# A helical minibinder against PTS transporter subunit EIIA

The target was the EIIA subunit of a phosphotransferase system (PTS) transporter from a gammaproteobacterium. Its site lay where helices, strands and loops met, mixing nonpolar and charged side chains.

Target sequence: MRTKASSPEPEAREDAAVSLDGILDPDRVLCDVHASSKKHALDMLSEVLASGEQPLQKLEVFNCLVSRERLGSTAIGSAVAIPHARIDQVSDLRAAFVRFDKPVAFDAADGQPVRFLFGLLVPPGDEQMHLRMLSTIARMLSRDLFRDSLLEAPDADALYEILVNFDPSDTGDDAPDHS

Starting binder, 94 residues: SDEEELEKLRYLVADSALINLFKFRVTQDPKYVKETMDNFRKALNKYLEKKASKESIKILIDMMIDYLEKFRDFSKDEDLKKEIDEMIDELKKN

Modelled complex:
């Protein structure tokens, strides 16, 4: 009977796990989307987050996103917003990414309209996971060169590959000094 | 319940701190540090008003100190560093 040599470690993609591979579904990455307003953008985002595998009630997702947004804009500047909400019916963290065809007003503190939405639904009891994921998203999207590559992506498949293959160790160009 | 309210507040405070930290890292604008510090004071006051448990207050303070240390590490403004250090010292006494 043949024995197989053990292969290299069966990597979950350690960088991809940190970089979203298990959280972001390719069917939830859209590019060149048109939205006429913040509310329209949240409505479209709620549809993306609610549909597909393990569907949710779109209206509940929308209401939760709007409720959070009404407490204060989730636009974090530099043309990025991270709309998010706790949804009791989600079993796992769920993300969506949208690039707009033109920037959308989102009441950002820096006055920049939003070109990118990173939407996030958090299951109950996962405040630390949500916090950790939000920190990862903020760090990733805080990089000017990374955002430039997202703008230059030709389609949703390229956008997805850029997002899930982000290497956190490749932060030297735009990252603050860690000393 | 008050516990649910305080948990939601802690989550929101943490989200706000993360957003302000990333903005501070990009811009070096001290307003993001000051806004975070103000939000921290308000959250702590709310915990005290609601008579949060000693353990809940400790968790909040530990999170606050962790973020303040990060803001301090990225600050190039000596007056801002001093403000951050003063709040850290005050929080550690609790």
């Amino acid at each position: 009977m043949r024995t197989k040599a053990s292969s290299p470690e069966p990597e979950a993609r350690e960088d991809a796990a940190v970089s979203l591979d298990g959280i972001l579904d390719p069917d939830r990455v859209l590019c060149d989307v048109h939205a006429s307003s913040k509310k329209h953008a949240l409505d479209m985002l709620s549809e993306v987050l609610a549909s597909g595998e393990q569907p949710l009630q779109k209206l509940e997702v929308f209401n939760c996103l709007v409720s959070r947004e009404r407490l204060g804009s989730t636009a974090i500047g530099s043309a990025v917003a991270i709309p998010h909400a706790r949804i009791d019916q989600v079993s796992d963290l769920r993300a969506a990414f949208v690039r707009f065809d033109k920037p959308v007003a989102f009441d950002a503190a820096d006055g920049q309209p939003v070109r990118f939405l990173f939407g996030l639904l958090v299951p109950p009891g996962d405040e630390q996971m949500h916090l950790r994921m939000l920190s990862t998203i903020a760090r990733m999207l805080s990089r000017d060169l990374f955002r430039d590559s997202l703008l230059e992506a030709p389609d949703a498949d390229a956008l997805y590959e850029i997002l899930v293959n982000f290497d956190p160790s490749d932060t030297g160009d735009d990252a603050p000094d860690h000393s | 319940s008050d516990e649910e309210e305080l948990e939601k507040l802690r989550y929101l405070v943490a989200d706000s701190a993360l957003i302000n930290l990333f903005k501070f890292r990009v811009t070096q604008d001290p307003k993001y540090v000051k806004e975070t510090m103000d939000n921290f004071r308000k959250a702590l006051n709310k915990y005290l008003e609601k008579k949060a448990s000693k353990e809940s207050i400790k968790i909040l303070i530990d999170m606050m100190i962790d973020y303040l240390e990060k803001f301090r590490d990225f600050s190039k403004d000596e007056d801002l560093k001093k403000e951050i250090d003063e709040m850290i010292d005050e929080l550690k006494k609790n």

All structures and effects on binding were computed, and none has been tested experimentally. Each step altered the parent sequence, meaning the best design up to that point. Substituted positions always belong to the binder.

## The first helix

The first step changed Tyr11 to Phe and Asp15 to Ala, and the predicted effect was strongly positive. The starting binder could not be placed reliably, but now Phe11 rested against target Val122, Glu127 and Leu131, while Ala15 grazed target Arg68, His84, Leu131 and Leu134. Shedding a hydroxyl and a charge probably made this face easier to bury, though neither substitution was tested alone. This became the parent sequence.

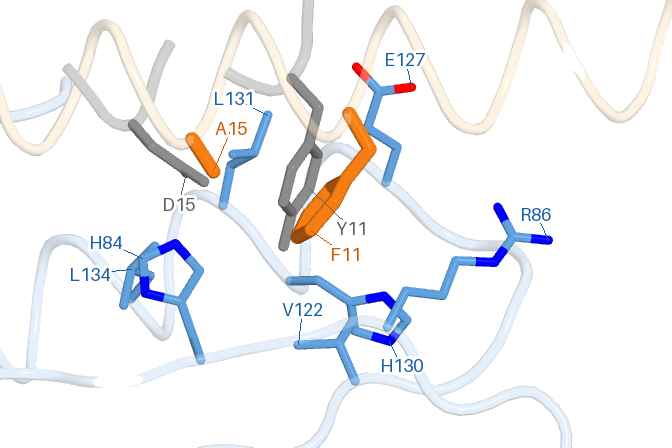
Tyr11 to Phe and Asp15 to Ala near target His84, Val122 and Leu131, with old side chains gray, new ones orange and target residues blue. Dashes in these pictures mark polar contacts in a single prediction; the description keeps to bonds found in a majority of the models.

Changing Glu7 to Tyr, Phe11 to Met and Phe22 to Val was expected to reduce affinity sharply. Tyr7 gained a hydrogen bond to the backbone of target Gly125, but Met11 exchanged target Leu131 for Arg86, and Val22 kept target Ile76 while losing Ala138 and Arg139. The two phenyl rings probably covered surface that their replacements could not.

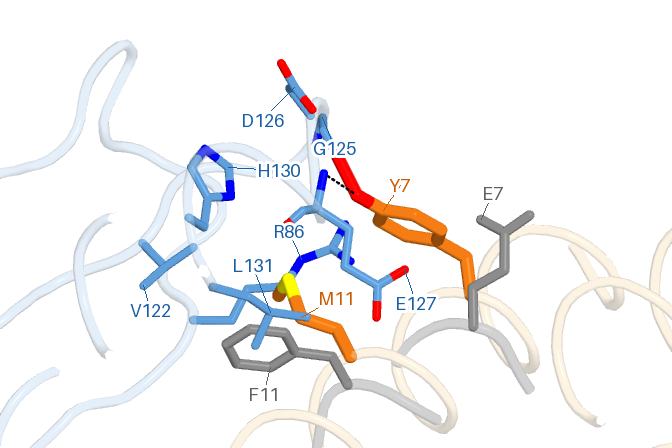
Phe11 to Met and Glu7 to Tyr, with target Arg86, Val122, Gly125 and Glu127.

With Phe11 to Glu, Leu12 to Val and Arg25 to Trp, the design was far less likely to bind, by the model. No reliable arrangement emerged. A carboxylate in the nonpolar seat of Phe11 was a plausible cause, although Leu12 had also touched target Leu71, and Arg25 had hydrogen-bonded to the backbone of target Asp174.

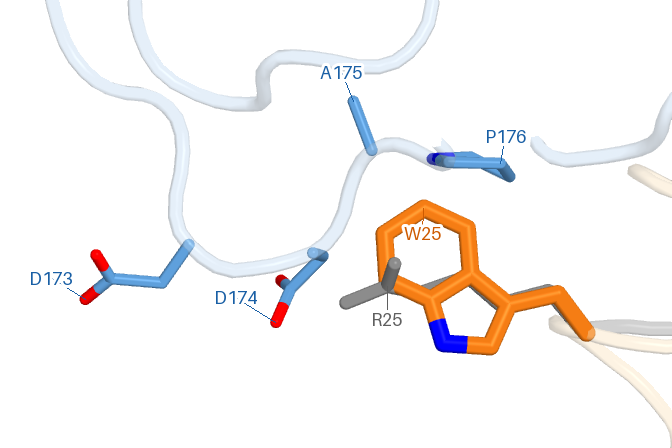
Arg25 to Trp, overlaid on the parent's pose beside target Asp174, Ala175 and Pro176.

Arg10 to Phe with Tyr32 to Phe was predicted to boost binding. Position 10 gave up a salt bridge with target Glu127 but stayed against it and reached Leu131, while position 32 remained on target Ala109. Elsewhere, binder Phe11 gained target His130, binder Ile19 gained target Thr74, and binder Lys8 lost its salt bridge to target Asp88. Broader packing apparently outweighed the lost ion pairs, and both substitutions were carried forward.

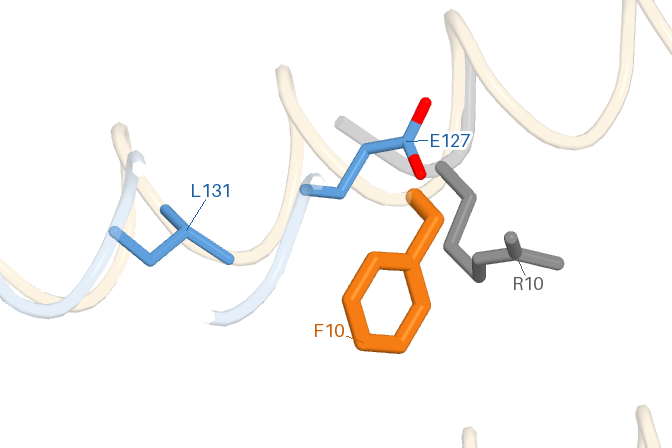
Arg10 to Phe beside target Glu127 and Leu131.

## Around target Ile76 and the interface edges

The next step, Leu18 to Ile and Phe22 to Tyr, was far inferior by the score. The binder shifted: position 18 left target Leu134 and Ser135 and only brushed Ala138, while position 22 lost its hold on target Ile76, Ala138, Arg139 and Ser142. Isoleucine branches close to the backbone, and the pair may have fitted poorly with the surrounding helix as it then stood.

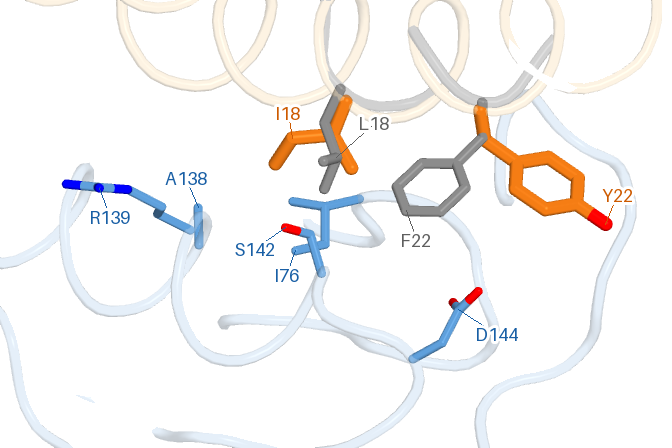
Phe22 to Tyr and Leu18 to Ile near target Ile76, Ala138 and Arg139, with the old binder laid onto the new pose.

Glu4 to Asn and Glu7 to Leu left predicted binding essentially unchanged. Position 4 had no lasting contact in either form. Leu7 still lay against target Glu127, so removing the neighboring like charge brought no evident benefit.

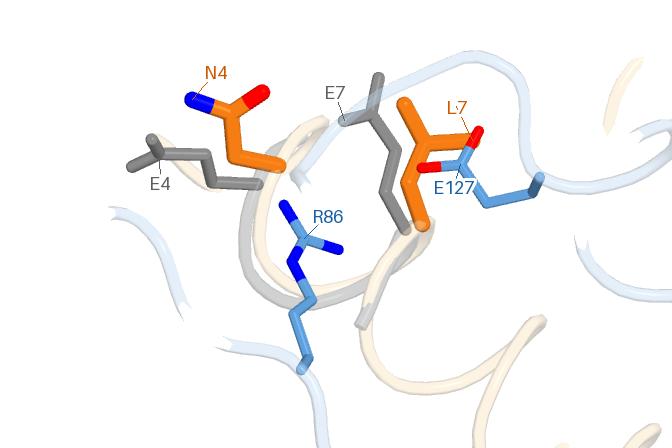
Glu7 to Leu and Glu4 to Asn, with target Arg86 and Glu127.

In the third helix, Asp73 to Asn and Phe74 to Leu had a strongly negative predicted effect, and the binder's placement became uncertain. Asp73 had only skimmed target Ser179 and Phe74 had no persistent target partner, so the contacts did not explain this. An effect on the binder's own fold was possible.

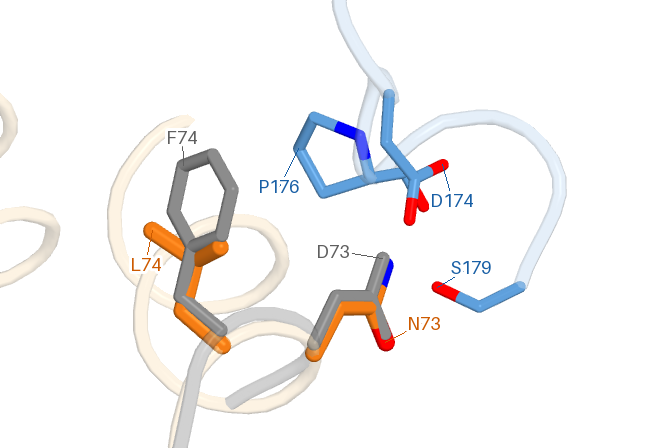
Asp73 to Asn and Phe74 to Leu, overlaid on the parent's pose near target Asp174, Pro176 and Ser179.

Phe22 to Glu with Lys23 to Gln was predicted to diminish binding greatly. The model found no dependable complex. Replacing the ring beside target Ile76 and Ala138 with a charge was probably costly, though Lys23 had also contacted target Ala109 and hydrogen-bonded to the backbone of target Ser73.

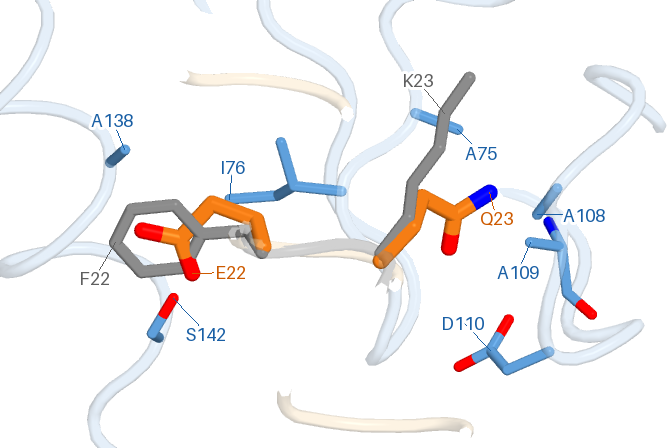
Phe22 to Glu and Lys23 to Gln, overlaid on the parent's pose near target Ile76, Ala109 and Ala138.

Combining Glu4 to Gln, Phe22 to Tyr and Arg25 to Pro gave a design inferior by the score. Tyr22 kept the old ring's partners, adding target Pro176 and a hydrogen bond to the backbone of target Arg139, while Gln4 and Pro25 made only glancing contacts. The cost may instead have come from proline, which lacks the backbone amide hydrogen that a helix relies on.

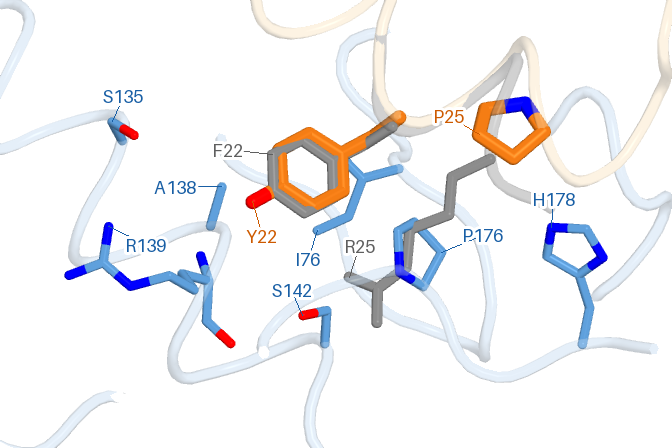
Phe22 to Tyr and Arg25 to Pro, with target Ile76, Arg139, Ser142 and Pro176.

Together, Ala14 to Gly, Leu18 to Ile and Phe22 to Tyr were expected to enhance affinity. Gly14 largely gave up target Leu131, which Ile18 now reached alongside Leu134 and Ser135, and Tyr22 retained the contacts of Phe22. Only Gly14 separated this design from the earlier, much poorer Ile18 and Tyr22 pair. Removing a methyl group one turn away may have made room for the branched isoleucine. All three entered the parent sequence.

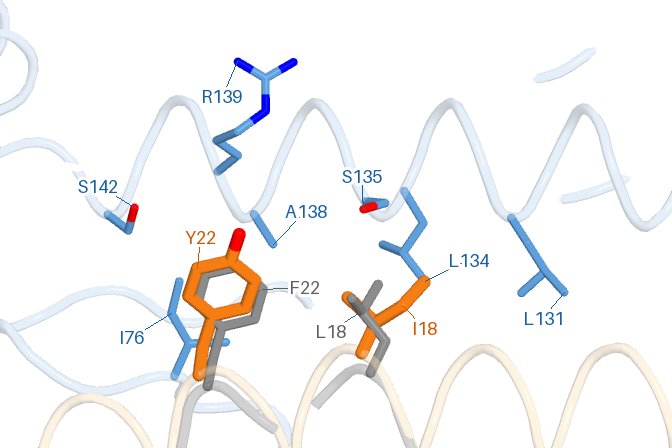
Phe22 to Tyr and Leu18 to Ile, with target Ile76, Leu131, Leu134 and Ala138.

## The central face and its flanks

Ile18 to Val and Ile19 to Arg made the design much less likely to bind, by the model, and left it without a trustworthy position. Ile19 had nestled among target Thr74, Ile76 and His84, where a long, charged side chain was probably hard to accommodate. Valine may also have thinned the packing at position 18.

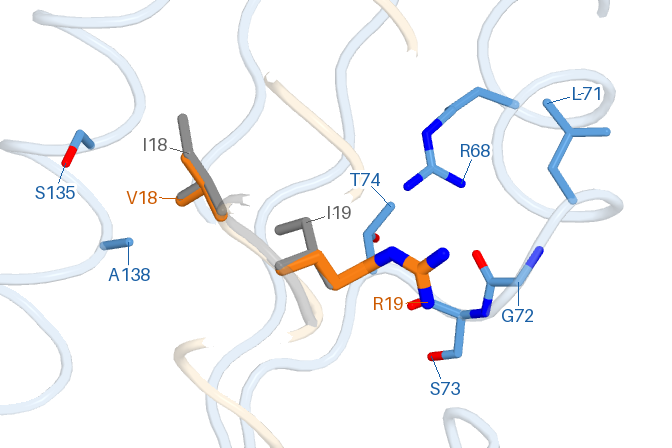
Ile19 to Arg and Ile18 to Val, overlaid on the parent's pose near target Arg68, Thr74 and Ser135.

For Ile19 to Thr, Lys23 to Phe and Arg25 to Tyr, the predicted effect was strongly negative. Thr19 made only faint contacts. Phe23 spread across the target loops around Ile76 and Ala109 but lost the Ser73 hydrogen bond, and Tyr25 bonded to the backbone of target Pro176 instead of Asp174. Binder Val26 and Thr27 also lost their loop contacts. The added aromatic surface apparently could not repay these losses.

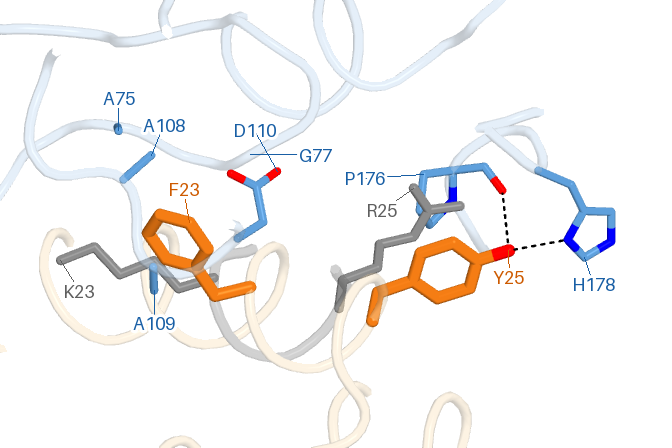
Lys23 to Phe and Arg25 to Tyr, with target Ala75, Ala109, Asp110 and Pro176.

Glu7 to Tyr with Arg25 to Gln was about level with the parent sequence by the score. Tyr7 stayed against target Glu127, while Gln25 lost the bond to target Asp174 and merely grazed Ser142. Unless the effects canceled, neither position demanded its original side chain.

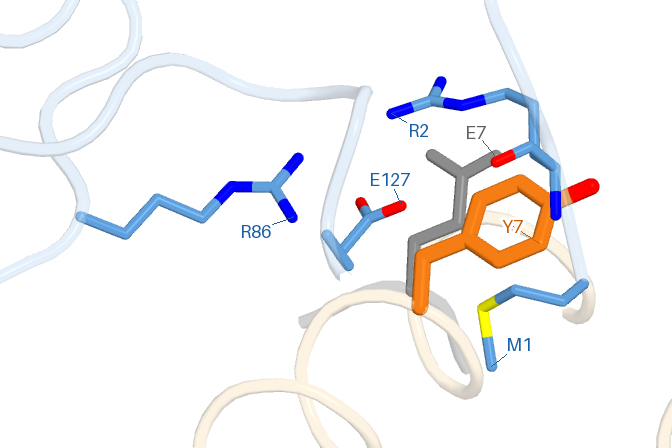
Glu7 to Tyr, with target Arg86 and Glu127.

A large drop in affinity was expected from Phe10 to Asn and Ser16 to Phe. The binder could no longer be docked with confidence. Phe10 had covered target Glu127, Gln128 and Leu131, and Ser16 had sat just within reach of target Arg68. Lost packing at one position or crowding at the other could have been responsible.

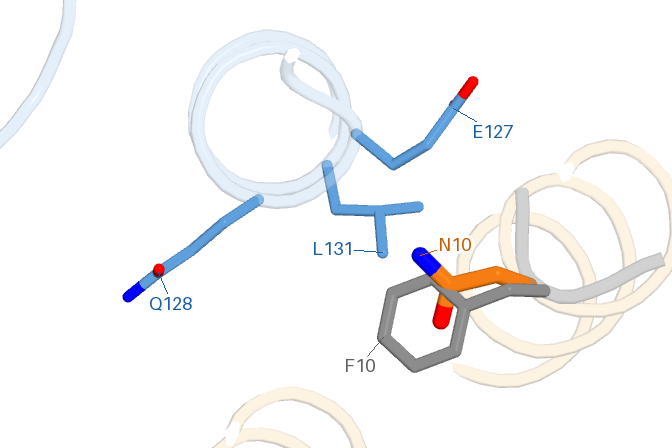
Phe10 to Asn, with target Glu127, Gln128 and Leu131.

Tyr22 to Ile and Arg25 to Gln were predicted to diminish binding. Ile22 held target Ile76 and Ala138 but missed Arg139 and Ser142, Gln25 had no stable partner, and binder Ile19 lost target Thr74. Because Gln25 had been tolerated earlier, the missing ring was the likelier cause.

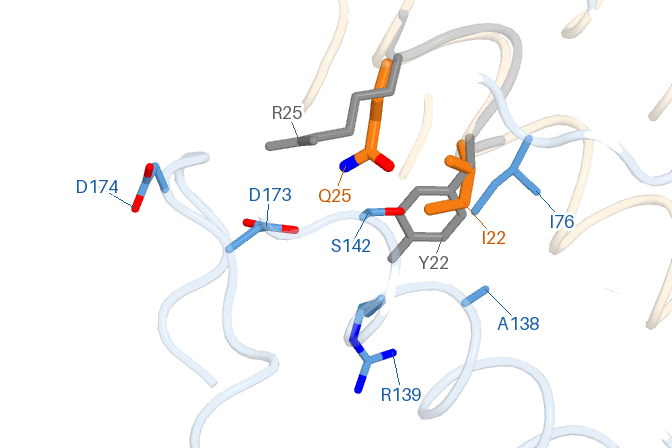
Tyr22 to Ile and Arg25 to Gln, with target Ile76, Arg139, Ser142 and Asp174.

With Lys23 to Val and Thr27 to Leu, the predicted effect was neutral, and the parent sequence stayed. Val23 traded target Ser73 and Ala109 for Ile76. Leu27 kept target Ala109 and gained Asp110, which binder Val26 lost, so these loop contacts seemed exchangeable.

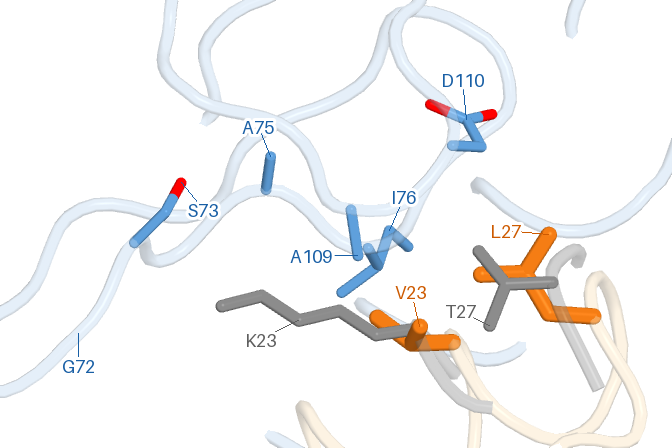
Lys23 to Val and Thr27 to Leu, with target Ser73, Ile76, Ala109 and Asp110.

## The whole interface

The best design carried Phe10, Phe11, Gly14, Ala15, Ile18, Tyr22 and Phe32. It was far superior to the start by the score, with a confidently modeled interface.

Final sequence: SDEEELEKLFFLVGASAIINLYKFRVTQDPKFVKETMDNFRKALNKYLEKKASKESIKILIDMMIDYLEKFRDFSKDEDLKKEIDEMIDELKKN

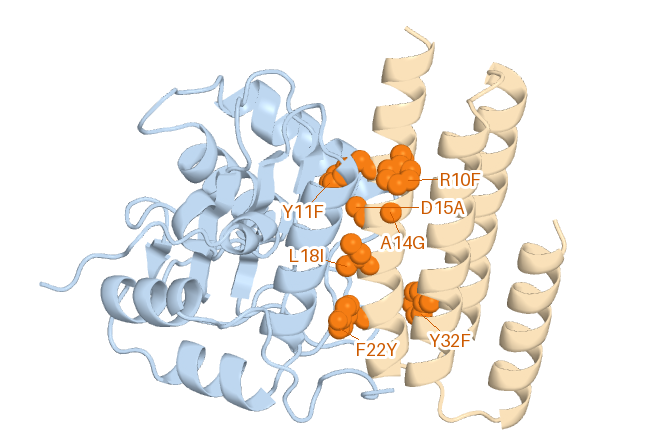
The final complex, with the target pale blue, the binder pale orange and side chains that differ from the start as orange spheres.

The predictions favored a largely nonpolar face on the binder's first helix. It had phenylalanines at 10 and 11 around target Leu131, isoleucine at 19 against target Thr74, Ile76 and His84, and an aromatic ring at 22 spanning target Ile76 to Ser142. Small residues suited 14 and 15, and the Ile18 and Tyr22 pair was favored only alongside Gly14. Binder positions 4, 7, 23, 25 and 27 tolerated some variation.

The predictions disfavored designs with charges at 11, 15, 19 or 22, an aliphatic residue at 22, or proline within the helix, although each of these came with other substitutions. Overall, they favored close packing along the central face over extra polar contacts at its rim.